The target was a DUF1844 domain-containing protein from Alphaproteobacteria.

Target sequence: MSPDSSNEPVDVRLTADEALVLFDLLSRWTEGADVARPTPEMFETSAEPIALVGLLSQLQKQLVAPFERDFAEQVDRARARLMASYGEDFQLGA

Starting nanobody, numbered sequentially along its chain: QVQLVESGGGLVQAGDSLRLSCAASGLTSNIYLMGWFRQAPGREREFVASINWKRGSSYGTDSVKGRFAISRDNAKNTMYLQMNSLKPEDTAVYYCAAVLRDSSGRTSSYWGQGTQVTVSS

Modelled complex:
């Protein structure tokens, strides 16, 4: 029997730059038609993309920037700031 | 060319209801998000509510929670805002906004001209 506590919320803090970049990425993966996205083989189960959609939904709730004319420029600037802080050659698993 | 047309605004008394509509036409790509914003005289434009077009999930600012409900009709490319228990503080021009997403995943935003809602005490 599944524990009811599985629905307890967990708060996560992101910088504004992290939130914009994650929103842009997840929205492209989820709703873009001509976008490279992870194949099912890159996930252990469908639970992982389900959790990613959940994260996207929370970001959508908190962000009004996508309605702004300069949203694409805001995302580009957020990417640039993150790369300047962490390195352009940063890789997962490296 | 993309056009968003709001309708349903008007003059009502506190406690009344109104239903706003926003019809989208001339779409160049798929609707990703639609939302309602409002601007009262002398104030900055503020977010009211938004809806994810494909999934139908919606969000609303705290000041309207429990009173306003956003919805959409995918077949008509139309978004609605049901406004109940209206207060004088809800008096504003209400703007419809849409975010479209093209096949490469790039977004663009569009805005309507607005519809006036006036709530008298």
């Amino acid at each position: 029997m599944s524990p009811d506590s599985s629905n307890e919320p967990v708060d996560v803090r992101l910088t504004a730059d992290e939130a914009l970049v994650l929103f842009d990425l997840l929205s492209r993966w989820t709703e873009g038609a001509d976008v490279a996205r992870p194949t099912p083989e890159m996930f252990e189960t469908s639970a992982e993309p389900i959790a990613l959609v959940g994260l996207l939904s929370q970001l959508q709730k908190q962000l009004v920037a996508p309605f702004e004319r300069d949203f694409a420029e805001q995302v580009d600037r957020a990417r640039a700031r993150l790369m300047a802080s962490y390195g352009e050659d940063f890789q997962l698993g490296a | 060319q993309v056009q968003l047309v709001e309708s349903g605004g008007g003059l009502v008394q506190a406690g009344d209801s109104l239903r706003l509509s926003c019809a989208a036409s001339g779409l160049t790509s798929n609707i990703y998000l639609m939302g309602w914003f409002r601007q009262a005289p002398g104030r900055e434009r503020e977010f009211v509510a938004s809806i994810n077009w494909k999934r139908g999930s919606s969000y609303g600012t705290d000041s309207v929670k429990g009173r306003f409900a956003i919805s959409r009709d995918n077949a008509k490319n139309t978004m609605y805002l049901q406004m109940n228990s209206l207060k004088p503080e809800d008096t504003a021009v209400y703007y419809c906004a849409a975010v479209l997403r093209d096949s490469s995943g790039r977004t663009s935003s569009y805005w309507g001209q607005g519809t006036q809602v006036t709530v008298s005490s």

All structures and binding effects described here were computed rather than measured, and may be mistaken.

## Round 1: G35Q+A97R

The G35Q+A97R variant was predicted to interact far more weakly than the starting design, which remained the running best. Binder A97 had packed against target F67, and G35 had grazed the same ring. The variant could not be placed with confidence, but larger polar side chains plausibly crowded the space that F67 occupied.

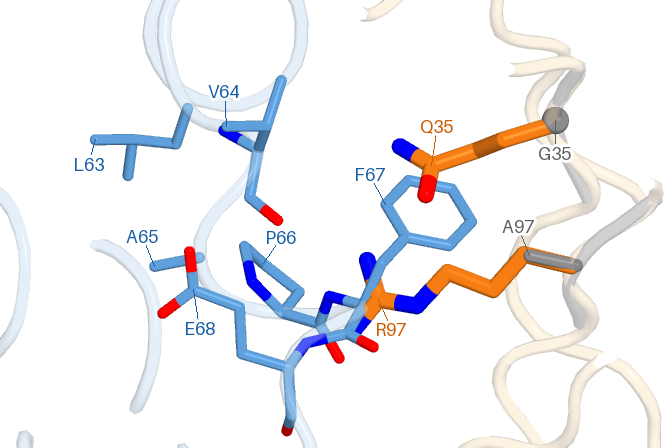
G35Q+A97R laid onto the earlier pose near target V64, P66 and F67, with old side chains gray, new ones orange and target residues blue. In every panel, a dashed line is a polar contact in that particular model; the description keeps to bonds found in a majority of the models.

## Round 2: Y59H+V99L

Computed against the running best, Y59H+V99L was negative for binding and was dropped. Binder Y59 had rested on target K61, and V99 in CDR3 on target P66 and F67. With no reliable pose for the variant, the loss could not be traced to either replacement.

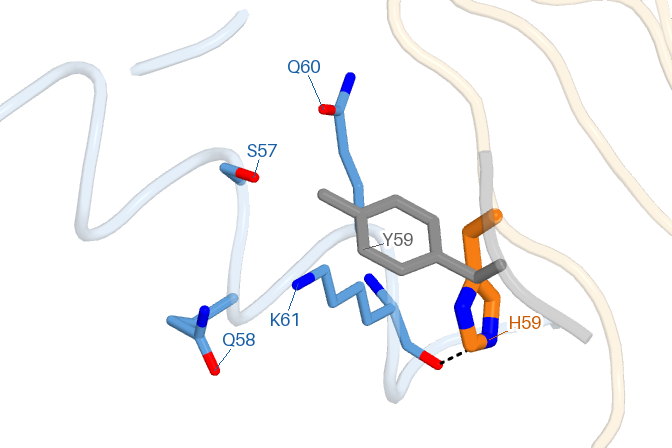
Y59H beside target Q60 and K61.

## Round 3: R101L+S109N

The predicted outcome of R101L+S109N was a large gain in binding, and both replacements were carried forward. Binder L101 gave up the arginine's hydrogen bond to target S27 but still packed on S27 and E31, while binder Y32 gained a bond to S27. N109 stayed against target F67, its hydrogen bond moving from that residue's backbone to that of E68. Nonpolar packing may have sufficed at 101, although the two effects were not separated.

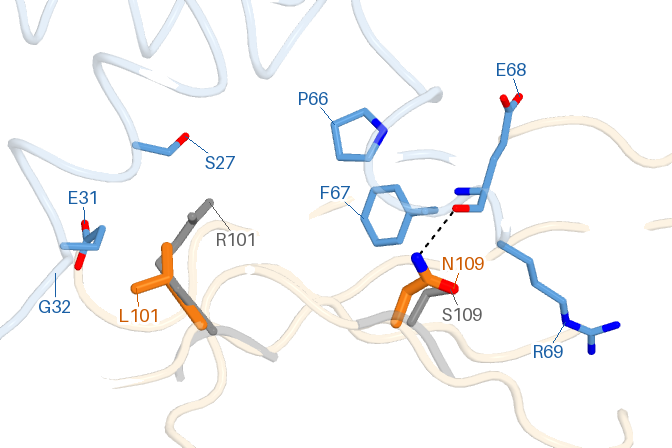
R101L+S109N with target S27, E31, F67 and E68.

## Round 4: Y32D+N52D

Following Y32D+N52D, the target was expected to be bound less well, and the running best stood. Binder Y32 in CDR1 had packed on target F23, S27 and E31 and hydrogen-bonded to S27 and Q60. Aspartate lost these contacts and brought a negative charge close to E31, a likely source of repulsion. D52 preserved the asparagine's bond to target Q60.

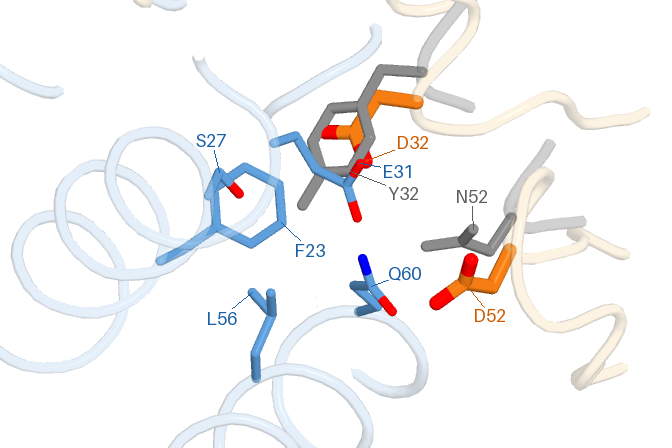
Y32D+N52D among target F23, S27, E31 and Q60.

## Round 5: D102S+T107W

D102S+T107W bound better in the prediction and became the running best. Binder T107 had only brushed target F71, whereas W107 packed against F23, S27 and F71 and hydrogen-bonded to D24. An indole suits such a site, offering both a broad aromatic face and an NH donor. Neither residue at 102 made steady contact, so tryptophan was the likelier, though unproven, contributor. Binder S103 and N109 also gained bonds, to target D34 and the P66 backbone respectively.

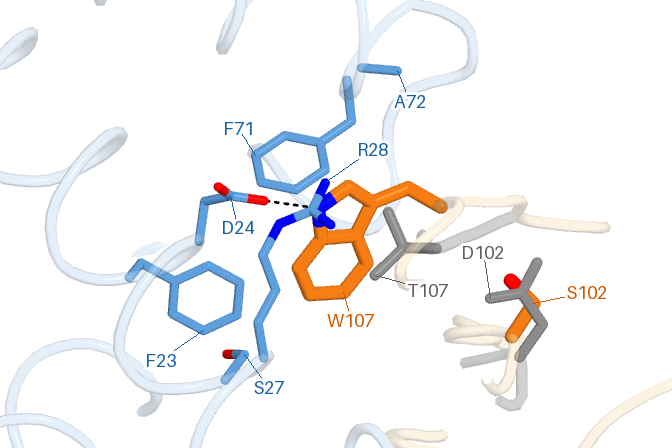
D102S+T107W with target F23, D24, S27 and F71.

## Round 6: Y32H+R106N

The modelled interaction of Y32H+R106N roughly matched the running best, and the pair was not adopted. Binder H32 retained the packing on target F23, S27 and E31 and the bond to S27, losing the bond to Q60. A smaller polar ring thus seemed an adequate substitute. Position 106 had no lasting target contact before or after.

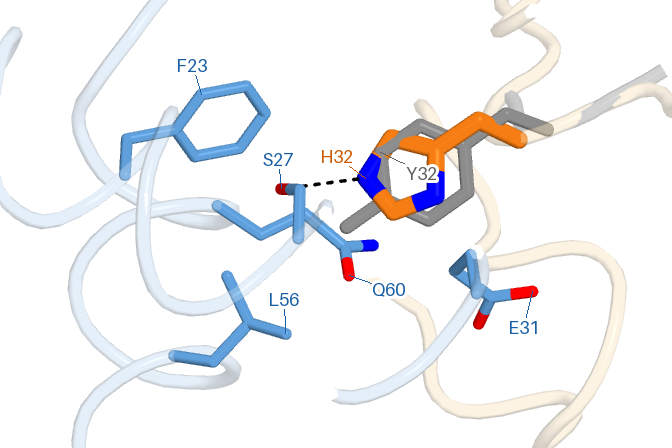
Y32H beside target F23, S27, E31 and Q60.

## Round 7: G35H+L101V

G35H+L101V was computed to be strongly negative for binding and was discarded. Binder G35 had bordered target F67, and L101 had packed on target S27. No dependable pose emerged. As in round 1, a side chain at 35 may have obstructed F67, although the shorter valine could also have mattered.

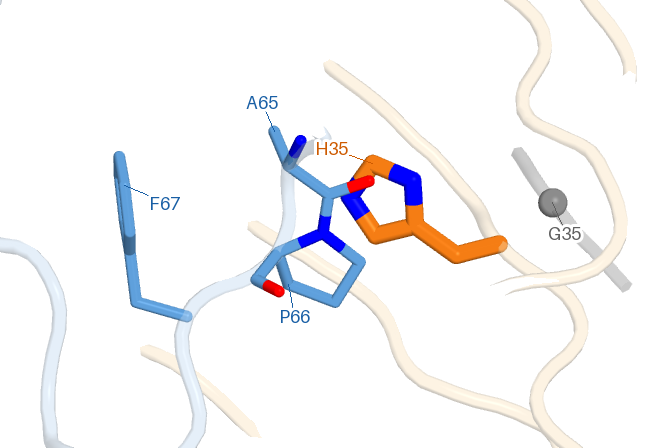
G35H near target P66 and F67.

## Round 8: L33I+N52T

L33I+N52T produced no real change in predicted binding, leaving the running best in place. Binder I33 kept the leucine's packing on target Q60 and added F67, while T52, like the asparagine, only skimmed Q60. Both replacements roughly preserved size and polarity, which may explain the tolerance.

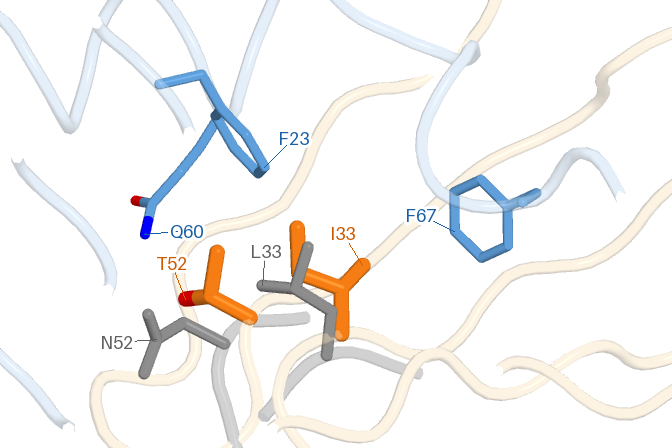
L33I+N52T with target Q60 and F67.

## Round 9: Y32F+S103T

With Y32F+S103T, the target was predicted to be held more weakly, and the variant was set aside. Binder F32 kept the ring packing but, lacking a hydroxyl, lost the bonds to target S27 and Q60. T103 packed on target A33 but lost the serine's bonds to D34, including one between the backbones. Either polar loss could have been responsible.

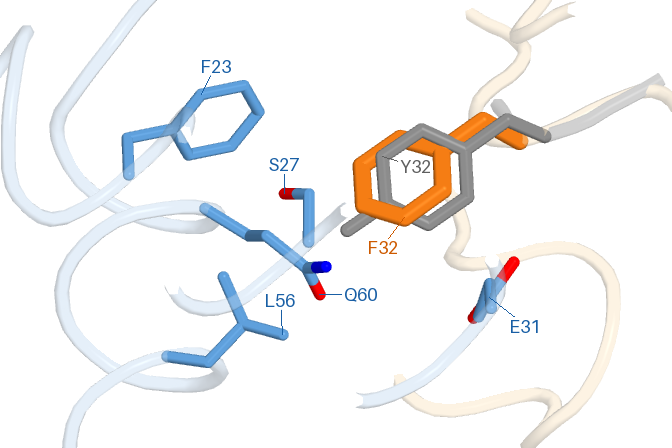
Y32F among target F23, S27, E31 and Q60.

## Round 10: Y59D+N109D

Y59D+N109D fared far worse than the running best in predicted binding and was rejected. Binder D59 still lay against target K61. D109, however, lost the packing on target F67 and the bonds to the P66 and E68 backbone, touching R69 instead. A carboxylate cannot donate hydrogen bonds to backbone carbonyls as an amide can, which probably contributed.

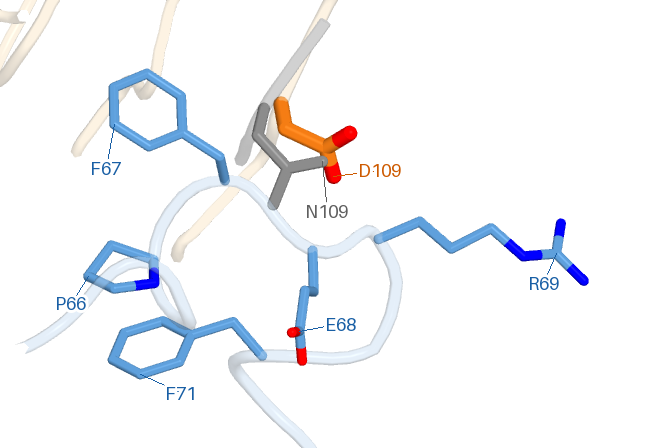
D109 replacing N109 near target P66, F67, E68 and R69.

## Round 11: N52L+S103T

The N52L+S103T variant lost predicted strength against the running best and was not retained. Binder L52 gained packing on target Q60, but T103 again lost the bonds to target D34 and made only glancing contact with that loop. The repeat suggested that a β-branched residue disturbed the backbone pairing, though threonine was never tested alone.

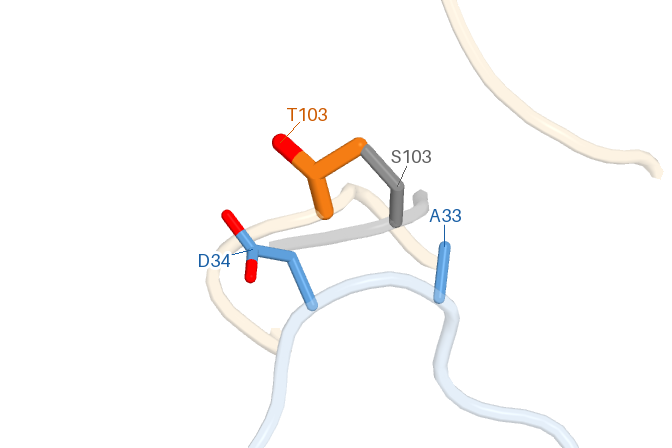
S103T beside target A33 and D34.

## Round 12: N52D+N109Q

Computed against the running best, N52D+N109Q was positive for binding and took its place. Binder D52 turned a marginal contact with target Q60 into a hydrogen bond. Q109 kept the bond to the target P66 backbone and lost that to E68, but packed along F67, E68 and R69. Its longer side chain apparently covered more surface while preserving an amide donor. Either replacement might have supplied the gain.

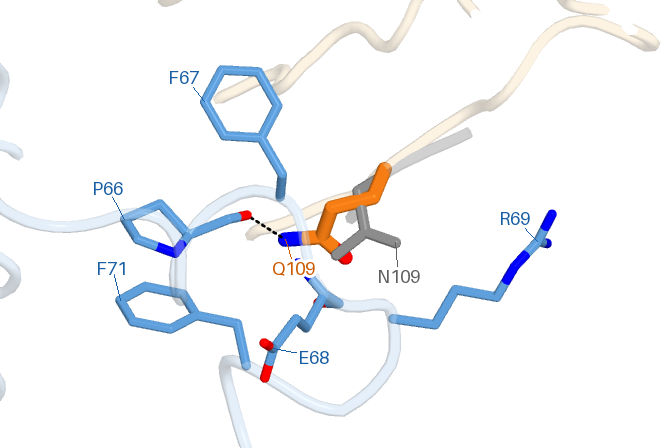
N109Q along target P66, F67, E68 and R69.

## Round 13: K54N+S103G

The expected outcome of K54N+S103G was essentially unchanged binding, so neither replacement was kept. Binder N54 hydrogen-bonded to target E31, which the lysine had scarcely reached. G103 lost the additional bond to target D34 but maintained backbone pairing with A33 and D34, suggesting that the main chain mattered more than the hydroxyl.

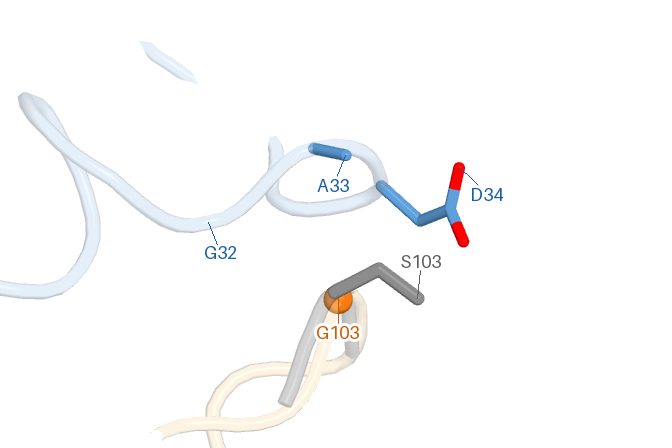
S103G beside target A33 and D34.

## Round 14: S50I+R55G

Following S50I+R55G, the target was predicted to be bound far less well, and the running best was retained. Binder I50 packed on target F67 as serine had, while G55 lost the arginine's light contacts with target E31, V53, L56 and Q60. Neighbouring contacts shifted: binder D52 lost its bond to Q60, and Y59 left target K61. Added bulk beside F67 or the flexibility of glycine may have displaced CDR2.

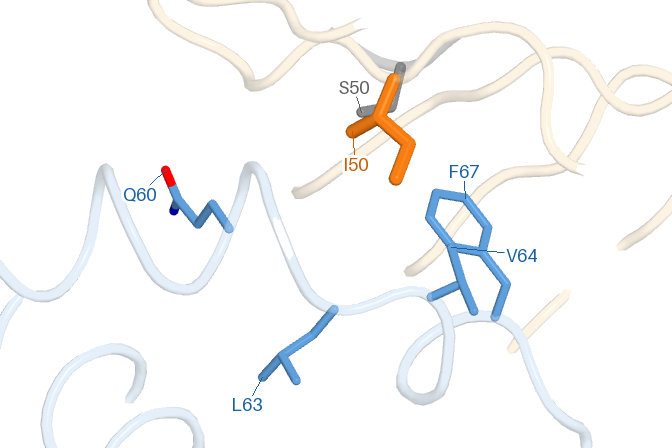
S50I near target V64 and F67.

## Round 15: Y59S+S104H

Y59S+S104H was equivalent to the running best in modelled binding and was not taken forward. Binder S59 still contacted target K61, implying that the aromatic ring was dispensable. H104 packed on target D34, where serine had only grazed R28 and V35, without evident net benefit.

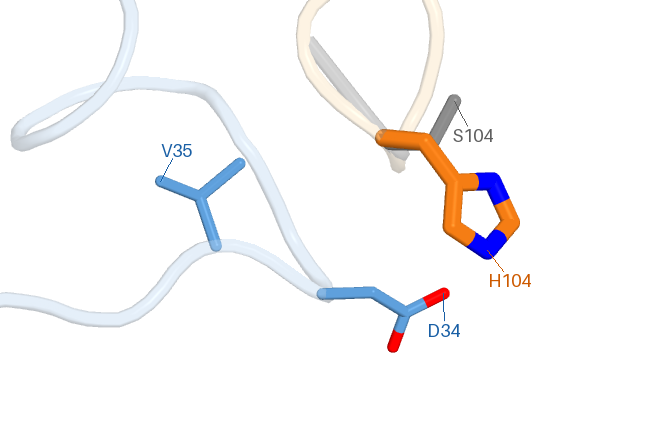
S104H beside target D34 and V35.

## Round 16: R55N+V99M

The predicted interaction weakened with R55N+V99M, and the variant was discarded. Binder N55 made no steady target contact. M99 reached target F23 and F71 and stayed on P66, but left F67, while binder L101 shifted from target S27 to E31. The longer side chain may have fitted poorly, as leucine may have in round 2, although the loss of R55 was an alternative explanation.

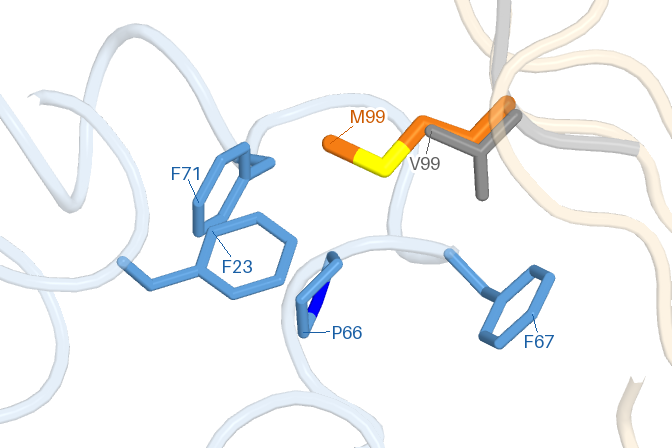
V99M among target F23, P66, F67 and F71.

## Final design and target preferences

The overall best was the round 12 design, N52D+R101L+D102S+T107W+S109Q relative to the start. It had a confidently modelled interface and was predicted to bind far better than the starting nanobody.

Final sequence: QVQLVESGGGLVQAGDSLRLSCAASGLTSNIYLMGWFRQAPGREREFVASIDWKRGSSYGTDSVKGRFAISRDNAKNTMYLQMNSLKPEDTAVYYCAAVLLSSSGRWSQYWGQGTQVTVSS

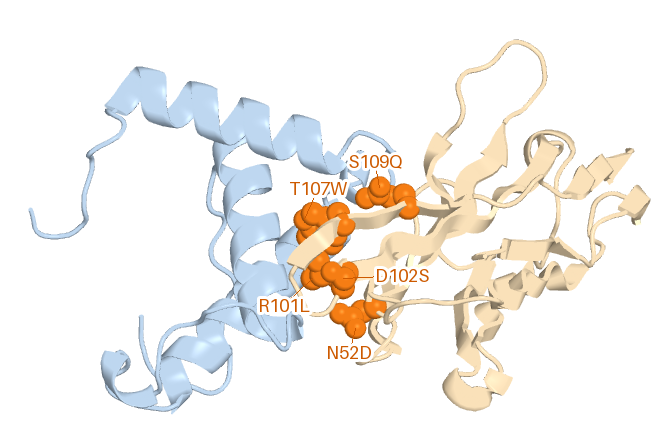
The final complex, with the target pale blue, the binder pale orange and side chains differing from the start as orange spheres.

The predictions favored enclosing target F67 with binder L33, F37, S50, A97, V99 and W111. Variants that enlarged binder position 35, 50, 97 or 99 all lost predicted binding, albeit always alongside a second replacement. The target surface formed by F23, D24, S27 and F71 suited tryptophan at binder 107, with leucine at 101 also resting on S27.

Around this core, the predictions favored a hydrogen-bonding ring at binder 32, aspartate at 52 facing target Q60, an amide at 109 against the target P66–R69 segment, and serine or glycine at 103 for backbone pairing with target A33 and D34. Binder positions 104 and 106 appeared tolerant. The changes to avoid, on this paired evidence, were acidic residues at 32 or 109, threonine at 103, removal of R55, and extra bulk around target F67.